# Shaping a minibinder for ADP-ribose pyrophosphatase

The target, ADP-ribose pyrophosphatase from Actinomycetota: MKEKKFTVVESNLIYDGAIIRLHVDKIRNTEGRILEREVVEHLDAVGIVALDAHNNIVLVRQYRHPLKRDLLEIPAGLLAEGEHPADCAIRELKEETGYKAGTIEKLAAFYTSAGFTDERFYLFFSDDLEEGEPELEPDEEDIELVLIPLERALEMVSSGEIEDAKTLTAILMAAQKVGRIGL

The starting minibinder, 91 residues long: QFTFDRAFKNLPPEMQLSVVEYLYEAFKMRAERSKGDPEKNKKYKQMAADLAEAYEKYKGDSKKLAEAMAEIDKKFPGNDLQRVMNKMMGR

Co-folded model of the target and the binder:
């Protein structure tokens, strides 16, 4: 059985930004046809689903400009050059919520929207938290800490009240990990 | 690769100013929060000062400004210019 092989014959850079690169590629398929593909190279992202001592999921509510509204999400951020994903998860949790994770565990790594971007998301878990003060950047004053009991969070996944893909994934995987749902 | 100097120099001049002002404010806030940690406090104070100096010296030359700002990230551990700019742009 022969493998399919697509080749890039031309790559046209459209925008070279801080966190994305947009380009249009001409590719050759296995039949020799030239096709165009819109591609967004994107920094990888990291997030963490954390449970406090009262079995609450630690979420944040923050403005998302592509949607022009607030969204309820797990704490997350972009991976810096040379930064290990686990360190990023701990850092983002502390910065956005003030919680310090004592121990963490990797739950998953996945592509967020492979039809047009190569963004990869790394998901971590912690149930070993110590309270502290958040370390918000100048434009992060709108970030609101939201603690939701795990059972309520599962209901919000089912009802569609939680609309963020990484957060849906995180809540379900955390619930499985702690034995609230079975596989 | 997404490096600070490459990302910054391609921004329009008005965006470059916005990023510099944001970074400066962020480092001043980090210095204030770190008064109980002399090494971090000194680091962030110096990063803010170096950023202001770089901007005043090179604010008409995007390439030289970007290079000067990238040298700040090399001088101090943590890659903090890149991390803070990424946070600004990824919100």
């Amino acid at each position: 059985m022969k493998e399919k092989k697509f080749t890039v014959v031309e790559s046209n850079l459209i925008y070279d930004g801080a966190i994305i690169r947009l380009h249009v590629d001409k590719i050759r398929n296995t039949e020799g046809r030239i096709l165009e593909r819109e591609v967004v190279e994107h920094l990888d992202a990291v997030g963490i689903v954390a449970l406090d001592a009262h079995n609450n999921i630690v979420l944040v509510r923050q403005y998302r400009h592509p949607l022009k509204r607030d969204l309820l999400e797990i704490p997350a951020g972009l991976l810096a050059e040379g930064e290990h994903p686990a360190d990023c998860a701990i850092r983002e949790l502390k910065e956005e919520t003030g919680y310090k994770a004592g121990t963490i565990e990797k739950l998953a790594a996945f592509y967020t929207s492979a039809g047009f971007t190569d963004e990869r998301f790394y998901l971590f878990f912690s149930d070993d938290l110590e309270e502290g003060e958040p370390e918000l950047e100048p434009d992060e004053e709108d970030i609101e800490l939201v603690l939701i009991p795990l059972e309520r969070a599962l209901e919000m996944v089912s009802s569609g009240e939680i609309e963020d893909a990484k957060t849906l994934t995180a809540i379900l995987m955390a619930a499985q990990k702690v034995g609230r749902i079975g596989l | 690769q997404f490096t600070f100097d490459r990302a910054f120099k391609n921004l329009p001049p008005e965006m470059q100013l916005s990023v510099v002002e944001y970074l400066y404010e962020a480092f001043k806030m980090r210095a204030e929060r770190s008064k109980g940690d002399p090494e971090k406090n000194k680091k962030y104070k110096q990063m803010a000062a170096d950023l202001a100096e770089a901007y005043e010296k090179y604010k008409g030359d995007s390439k030289k400004l970007a290079e000067a700002m990238a040298e700040i990230d090399k001088k101090f551990p943590g890659n903090d210019l890149q991390r803070v700019m990424n946070k600004m742009m990824g919100r």

The site on the target combines nonpolar residues (Ala18, Ile19, Leu43, Leu78), helix glutamates (Glu92, Glu95, Glu96) and an acidic loop around Pro138. All structures and binding effects here come from computation, not from measurement.

Each candidate makes replacements in the template, the best binder so far. They carry forward only if the candidate outperforms it.

## 1. Asn86→Ile

Binder Asn86 sits in helix 5, against target Ile19, Leu43 and Leu78. Could this replacement boost binding?

Yes, it likely does, and this candidate becomes the template. Isoleucine keeps those neighbours and adds target Ala80. A hydrocarbon side chain probably suits this nonpolar patch better than an amide that needs hydrogen-bond partners.

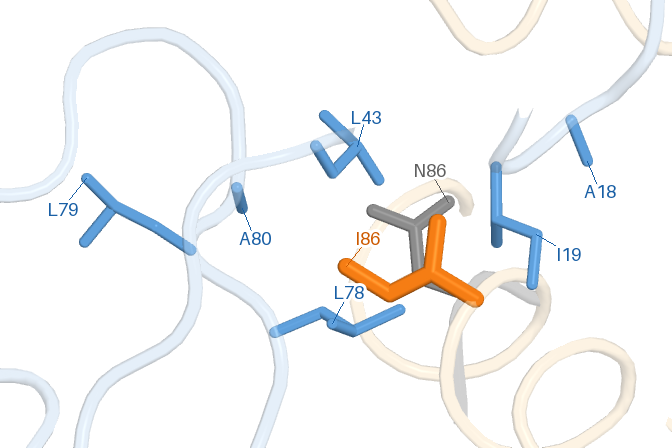
Asn86→Ile near target Ile19, Leu43, Leu78 and Ala80, with the old side chain gray, the new one orange and target residues blue. In every panel, a dashed line is a polar contact in that particular model; the description keeps to bonds found in a majority of the models.

## 2. Arg33→Asn/Met89→Phe

Binder Arg33, in helix 2, touches target Glu135 and hydrogen-bonds to the Leu136 backbone. Binder Met89 rests on target Ala18. Is this pair likely to strengthen binding?

No, it probably weakens it greatly. Phe89 adds target Ile19, but Asn33 holds no lasting contact. Asparagine may be too short to reach the acidic loop, though either replacement could be responsible.

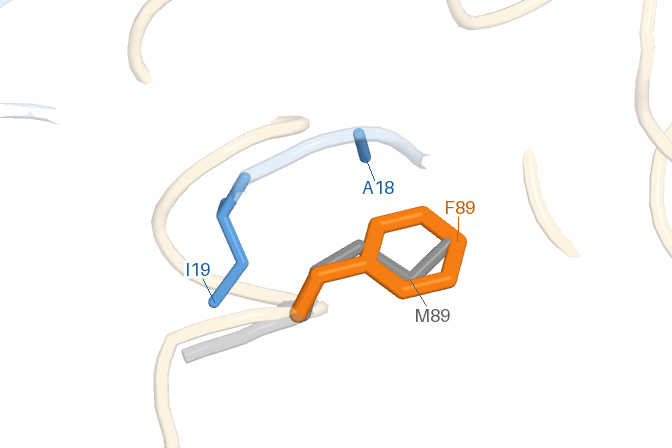
Met89→Phe beside target Ala18 and Ile19.

## 3. Leu11→Asn/Met88→Phe

Binder Leu11, in a loop, grazes target Tyr15, while binder Met88 in helix 5 brushes target Asp139. Does predicted binding survive these replacements intact?

No, it weakens. Asn11 sits clear of the target and Phe88 leans on Asp139. Elsewhere, binder Phe2 loses target Ile19, Ile20 and His42, so an indirect shift may explain the cost.

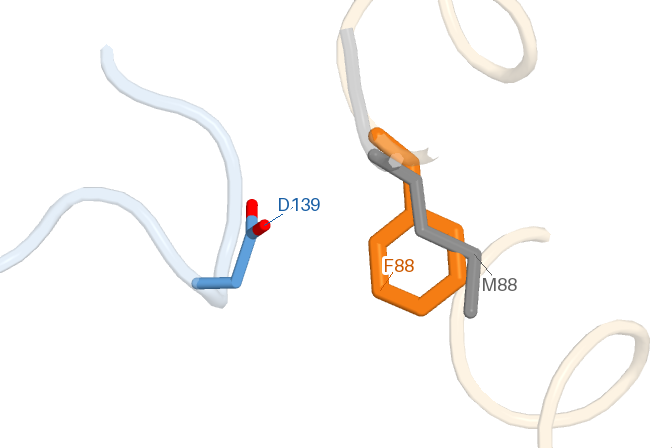
Met88→Phe beside target Asp139.

## 4. Arg83→Gln

Binder Arg83, in helix 5, forms a salt bridge with target Glu83 but also lies against the like-charged target Arg91. Could glutamine boost binding?

No, it likely reduces it. Gln83 still touches target Arg91, but has no salt bridge. That attraction seems to be worth more than relief from the repulsion.

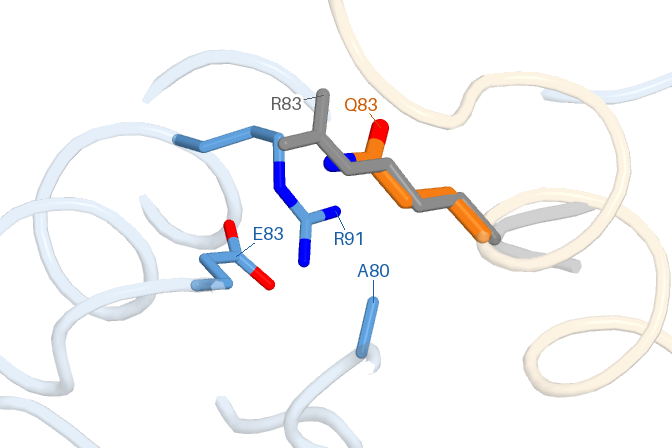
Arg83→Gln among target Ala80, Glu83 and Arg91.

## 5. Tyr22→Gln/Lys87→Gln

Binder Tyr22, in helix 2, covers target Pro138 and hydrogen-bonds to Asp139. Binder Lys87 forms salt bridges with target Glu92, Glu95, Glu96 and Glu140. Are two glutamines likely to strengthen binding?

No, they probably weaken it severely, and no reliable bound arrangement emerges. Removing a positive charge from so acidic a cluster is a plausible cause, but the two effects cannot be separated.

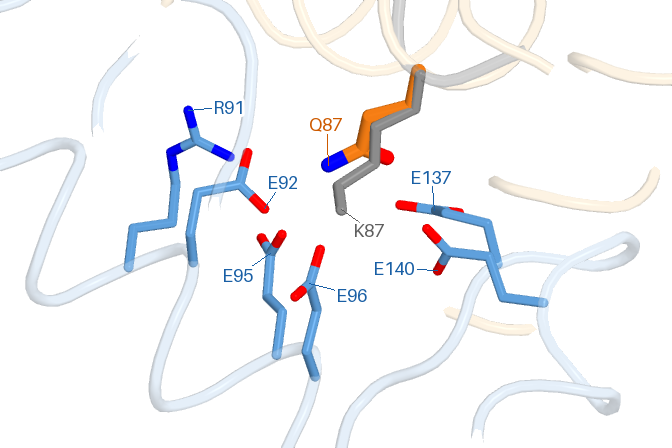
Lys87→Gln, overlaid on the template's pose, near target Glu92, Glu95, Glu96 and Glu140.

## 6. Arg83→Gly

The template still has Arg83, paired with target Glu83 and close to target Arg91. Does predicted binding survive removal of this side chain intact?

No, it weakens. Gly83 makes no stable target contact. As with glutamine, the missing salt bridge may matter, and glycine also tends to destabilize helices.

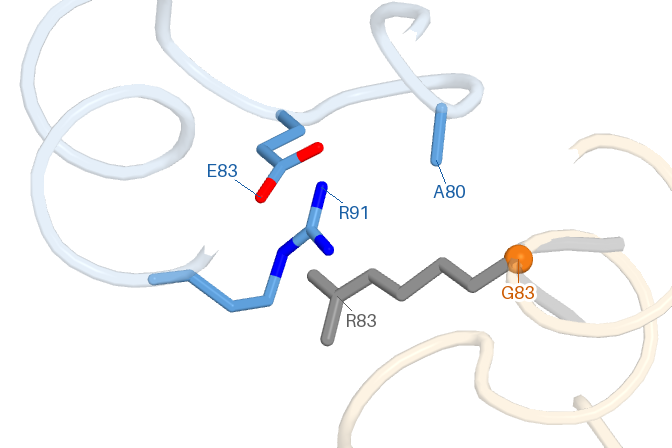
Arg83→Gly among target Ala80, Glu83 and Arg91.

## 7. Pro12→Lys/Ile86→Asn

Binder Pro12 lies in a loop with no regular target partner. Binder Ile86 meets target Ile19, Leu43, Leu78 and Ala80. Could this pair boost binding?

No, it likely reduces it. Lys12 also stays off the target, and Asn86 retains only Ile19. Together with candidate 1, this points to lost nonpolar contact at position 86.

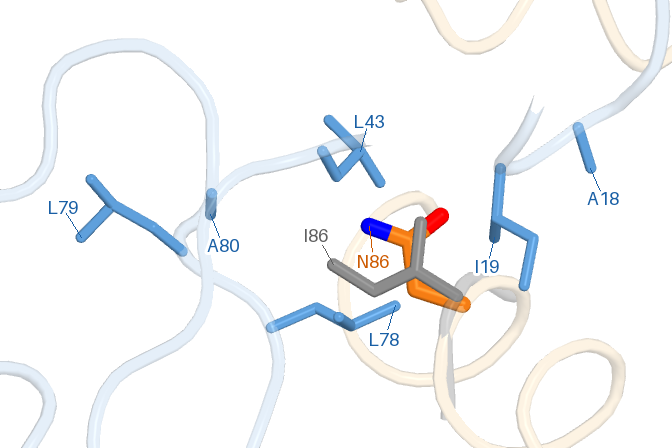
Ile86→Asn beside target Ile19, Leu43, Leu78 and Ala80.

## 8. Gln1→Leu/Tyr22→Trp/Asn79→Ile

Binder Gln1 touches target Glu81, whose backbone hydrogen-bonds to binder loop residue Asn79. Binder Tyr22 meets target Pro138 and Asp139. Is this trio likely to strengthen binding?

No, it probably weakens it. Leu1 gains a backbone hydrogen bond to target Arg21. Trp22 spreads onto target Glu137 but lacks the hydrogen bond to Asp139, and Ile79 loses contact. The lost polar interactions may together outweigh the gains.

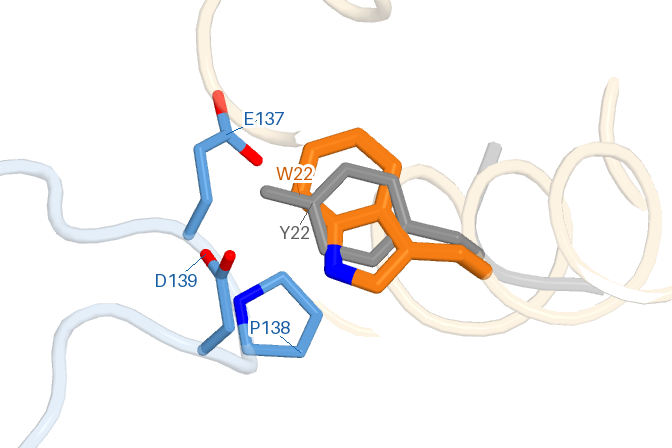
Tyr22→Trp against target Glu137, Pro138 and Asp139.

## 9. Tyr22→Trp/Arg83→Tyr/Arg91→Ser

Binder Tyr22 hydrogen-bonds to target Asp139, and binder Arg83 pairs with target Glu83. The binder's terminal Arg91 hydrogen-bonds to target Gln62 and His65 and forms a salt bridge with Asp142. Does predicted binding survive these replacements intact?

No, it weakens drastically, leaving no trustworthy model of the complex. Losing both arginines plausibly costs much of the attraction to this acidic surface, although Trp22 may contribute.

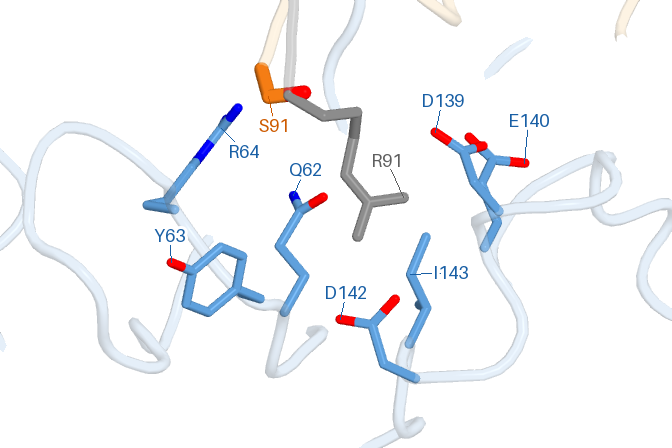
Binder Arg91→Ser, overlaid on the template's pose, near target Gln62, Asp139, Glu140 and Asp142.

## 10. Tyr22→Val/Arg83→Glu/Gly90→Trp

Binder Tyr22 lies on target Pro138 and Asp139, and binder Arg83 pairs with target Glu83. Binder Gly90, in the terminal loop, hydrogen-bonds through its backbone to target Arg64. Could this trio boost binding?

Yes, it likely does, and all three replacements enter the template. Trp90 keeps the backbone bond and nestles among target Ile19, Ala45, Arg64, Ala76, Gly77 and Leu78. Binder Glu83 forms a salt bridge with target Arg91, though near the like-charged Glu95, and Val22 only skims target Pro138. Filling a largely nonpolar pocket with tryptophan is the most plausible gain, but it is not tested alone.

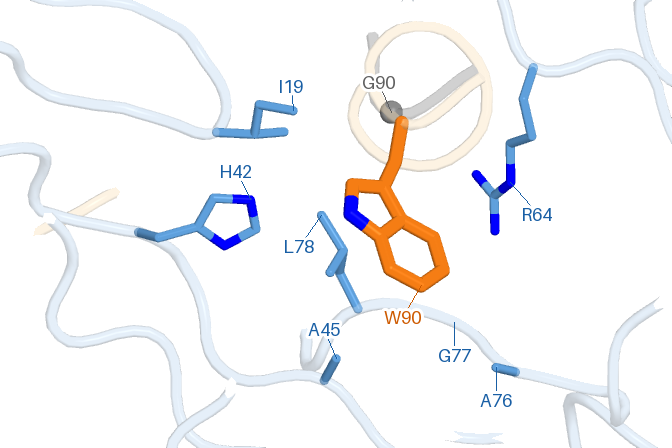
Gly90→Trp among target Ile19, Ala45, Arg64, Ala76, Gly77 and Leu78.

## 11. Glu83→Arg/Met85→Leu

Binder Glu83 sits between attraction to target Arg91 and repulsion from target Glu95. Binder Met85, also in helix 5, just grazes target Ala18. Is this pair likely to strengthen binding?

Yes, likely, and this becomes the template. Arg83 regains the salt bridge with target Glu83 and touches Ala80, while Leu85 settles onto target Ala18. Either could help, and the result suggests that candidate 10 did not depend on its glutamate.

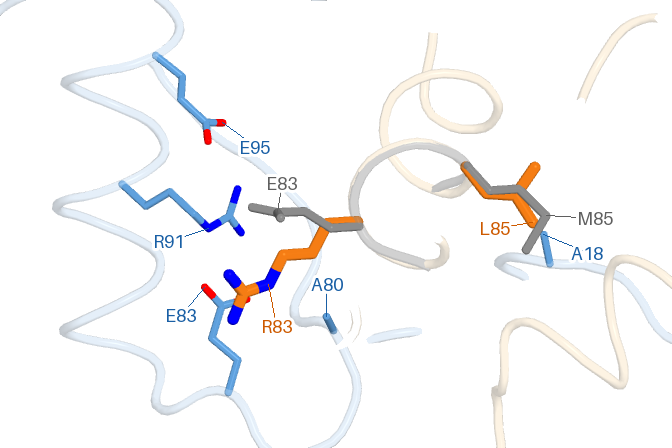
Binder Glu83→Arg/Met85→Leu near target Ala18, Ala80, Glu83, Arg91 and Glu95.

## 12. Phe2→Asn/Gln82→Arg

Binder Phe2, in the opening loop, lies across target Ala18 through Arg21 and Glu41 through Leu43. Binder Gln82 touches target Ala80 and hydrogen-bonds to the Glu81 backbone. Does predicted binding survive this pair intact?

No, it weakens sharply. Asn2 comes away from the target, and Arg82 bonds instead to the backbone of target Ala18. Losing the broad aromatic contact is probably the larger cost.

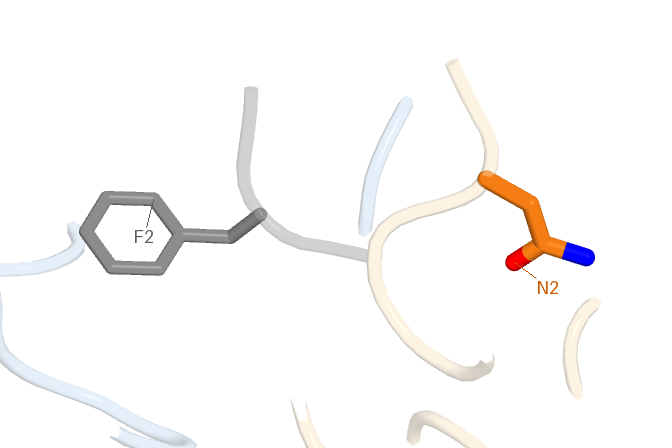
Phe2→Asn, with the earlier binder overlaid on the new pose and no target residue near enough to draw.

## 13. Met29→Leu/Asn79→Gln/Gln82→Arg

Binder Met29, in helix 2, rests on target Pro138. Binder Asn79 and Gln82 both hydrogen-bond to the backbone of target Glu81. Could this trio boost binding?

No, it likely reduces it. Leu29 and Gln79 preserve those interactions, but Arg82 only brushes target Ala18 and Leu43. Binder Ile86 loses target Ala80, as in candidate 12, making the shared Arg82 a suspect.

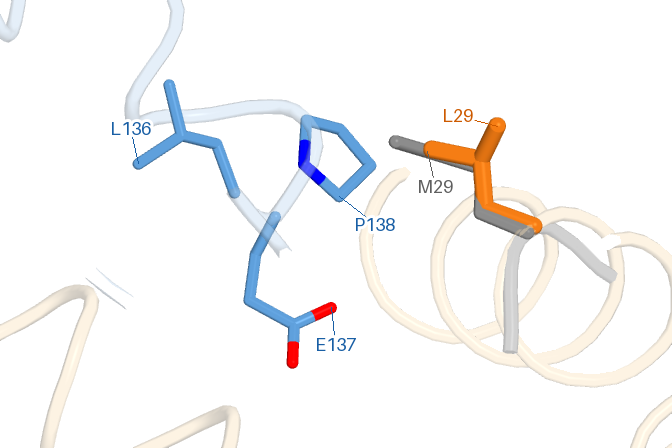
Met29→Leu beside target Leu136, Glu137 and Pro138.

## 14. Ile86→Val/Met88→Asn/Trp90→Leu

Binder Ile86 and Trp90 both press against target Ile19 and Leu78, while binder Met88 hardly reaches target Asp139. Are these replacements likely to strengthen binding?

No, they probably weaken it greatly, and the binder's placement becomes uncertain. Valine and leucine remain nonpolar but may be too small to fill the space. A role for Asn88 cannot be excluded.

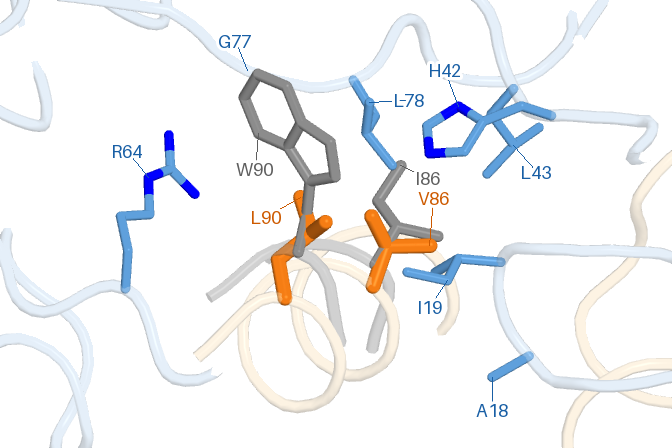
Trp90→Leu/Ile86→Val near target Ile19, Leu43, Arg64 and Leu78.

## 15. Glu25→Asp

Binder Glu25, in helix 2, lies against target Pro138. Does predicted binding survive this shortening intact?

No, it weakens. Asp25 still touches Pro138, so its own contact does not explain the result. Binder Val22 loses that proline and binder Asn10 loses a hydrogen bond to target Asp16, perhaps because aspartate supports the helix less well.

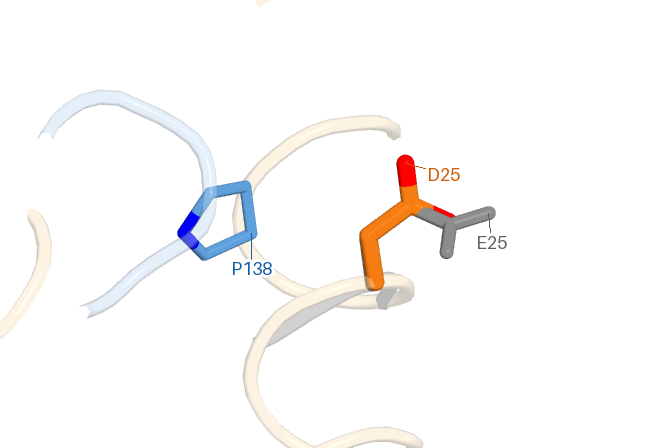
Glu25→Asp beside target Pro138.

## 16. Trp90→Gln/Arg91→His

Binder Trp90 fills the pocket by target Ile19 and Leu78. Binder Arg91 forms a salt bridge with target Asp142 and hydrogen-bonds to Gln62, Tyr63, His65 and Asp139. Could this pair boost binding?

No, it likely reduces it greatly. Gln90 touches only target Leu78. His91 hydrogen-bonds to target Gln62, Asp139 and Asp142 but makes no salt bridge. The emptied pocket and the lost charge may both matter.

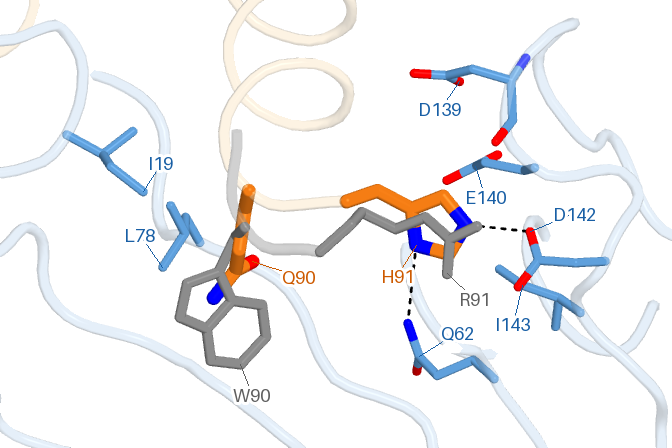
Binder Trp90→Gln/Arg91→His near target Ile19, Gln62, Leu78, Asp139 and Asp142.

## What this target wants from a binder

Candidate 11 is the best overall, with a confidently modelled interface and far better predicted binding than the start. Its net changes are Tyr22→Val/Met85→Leu/Asn86→Ile/Gly90→Trp.

Its sequence: QFTFDRAFKNLPPEMQLSVVEVLYEAFKMRAERSKGDPEKNKKYKQMAADLAEAYEKYKGDSKKLAEAMAEIDKKFPGNDLQRVLIKMMWR

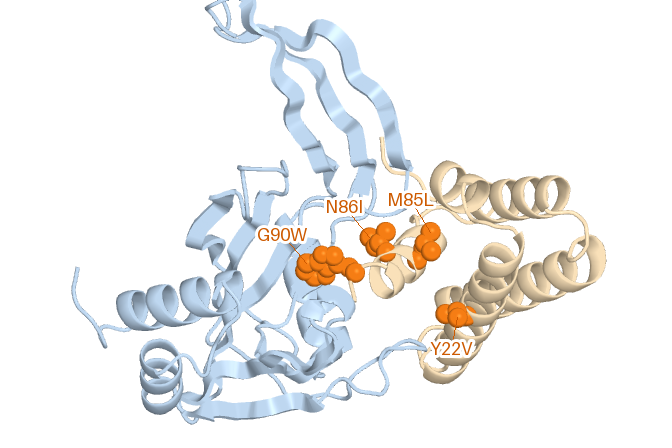
The final complex, with the target pale blue, the binder pale orange and side chains that differ from the start as orange spheres.

The predictions favor substantial nonpolar side chains around target Ile19, Leu43 and Leu78: binder Phe2, Ile86 and Trp90, with Leu85 on neighbouring Ala18. Of these, only Ile86 is tested alone.

They also favor long, positive side chains facing the target's acidic regions. Binder Arg83 pairs with target Glu83, binder Lys87 with the cluster around target Glu95, and binder Arg91 with target Asp142, while binder Arg33 reaches the backbone of target Leu136. Arg83 has the most direct support.

Around target Pro138, the predictions favor glutamate over aspartate at binder position 25 and tolerate valine at 22. They disfavor candidates that shrink the nonpolar anchors or make them polar, strip those positive charges, or replace binder Gln82 with arginine, though most of this evidence comes from combined replacements.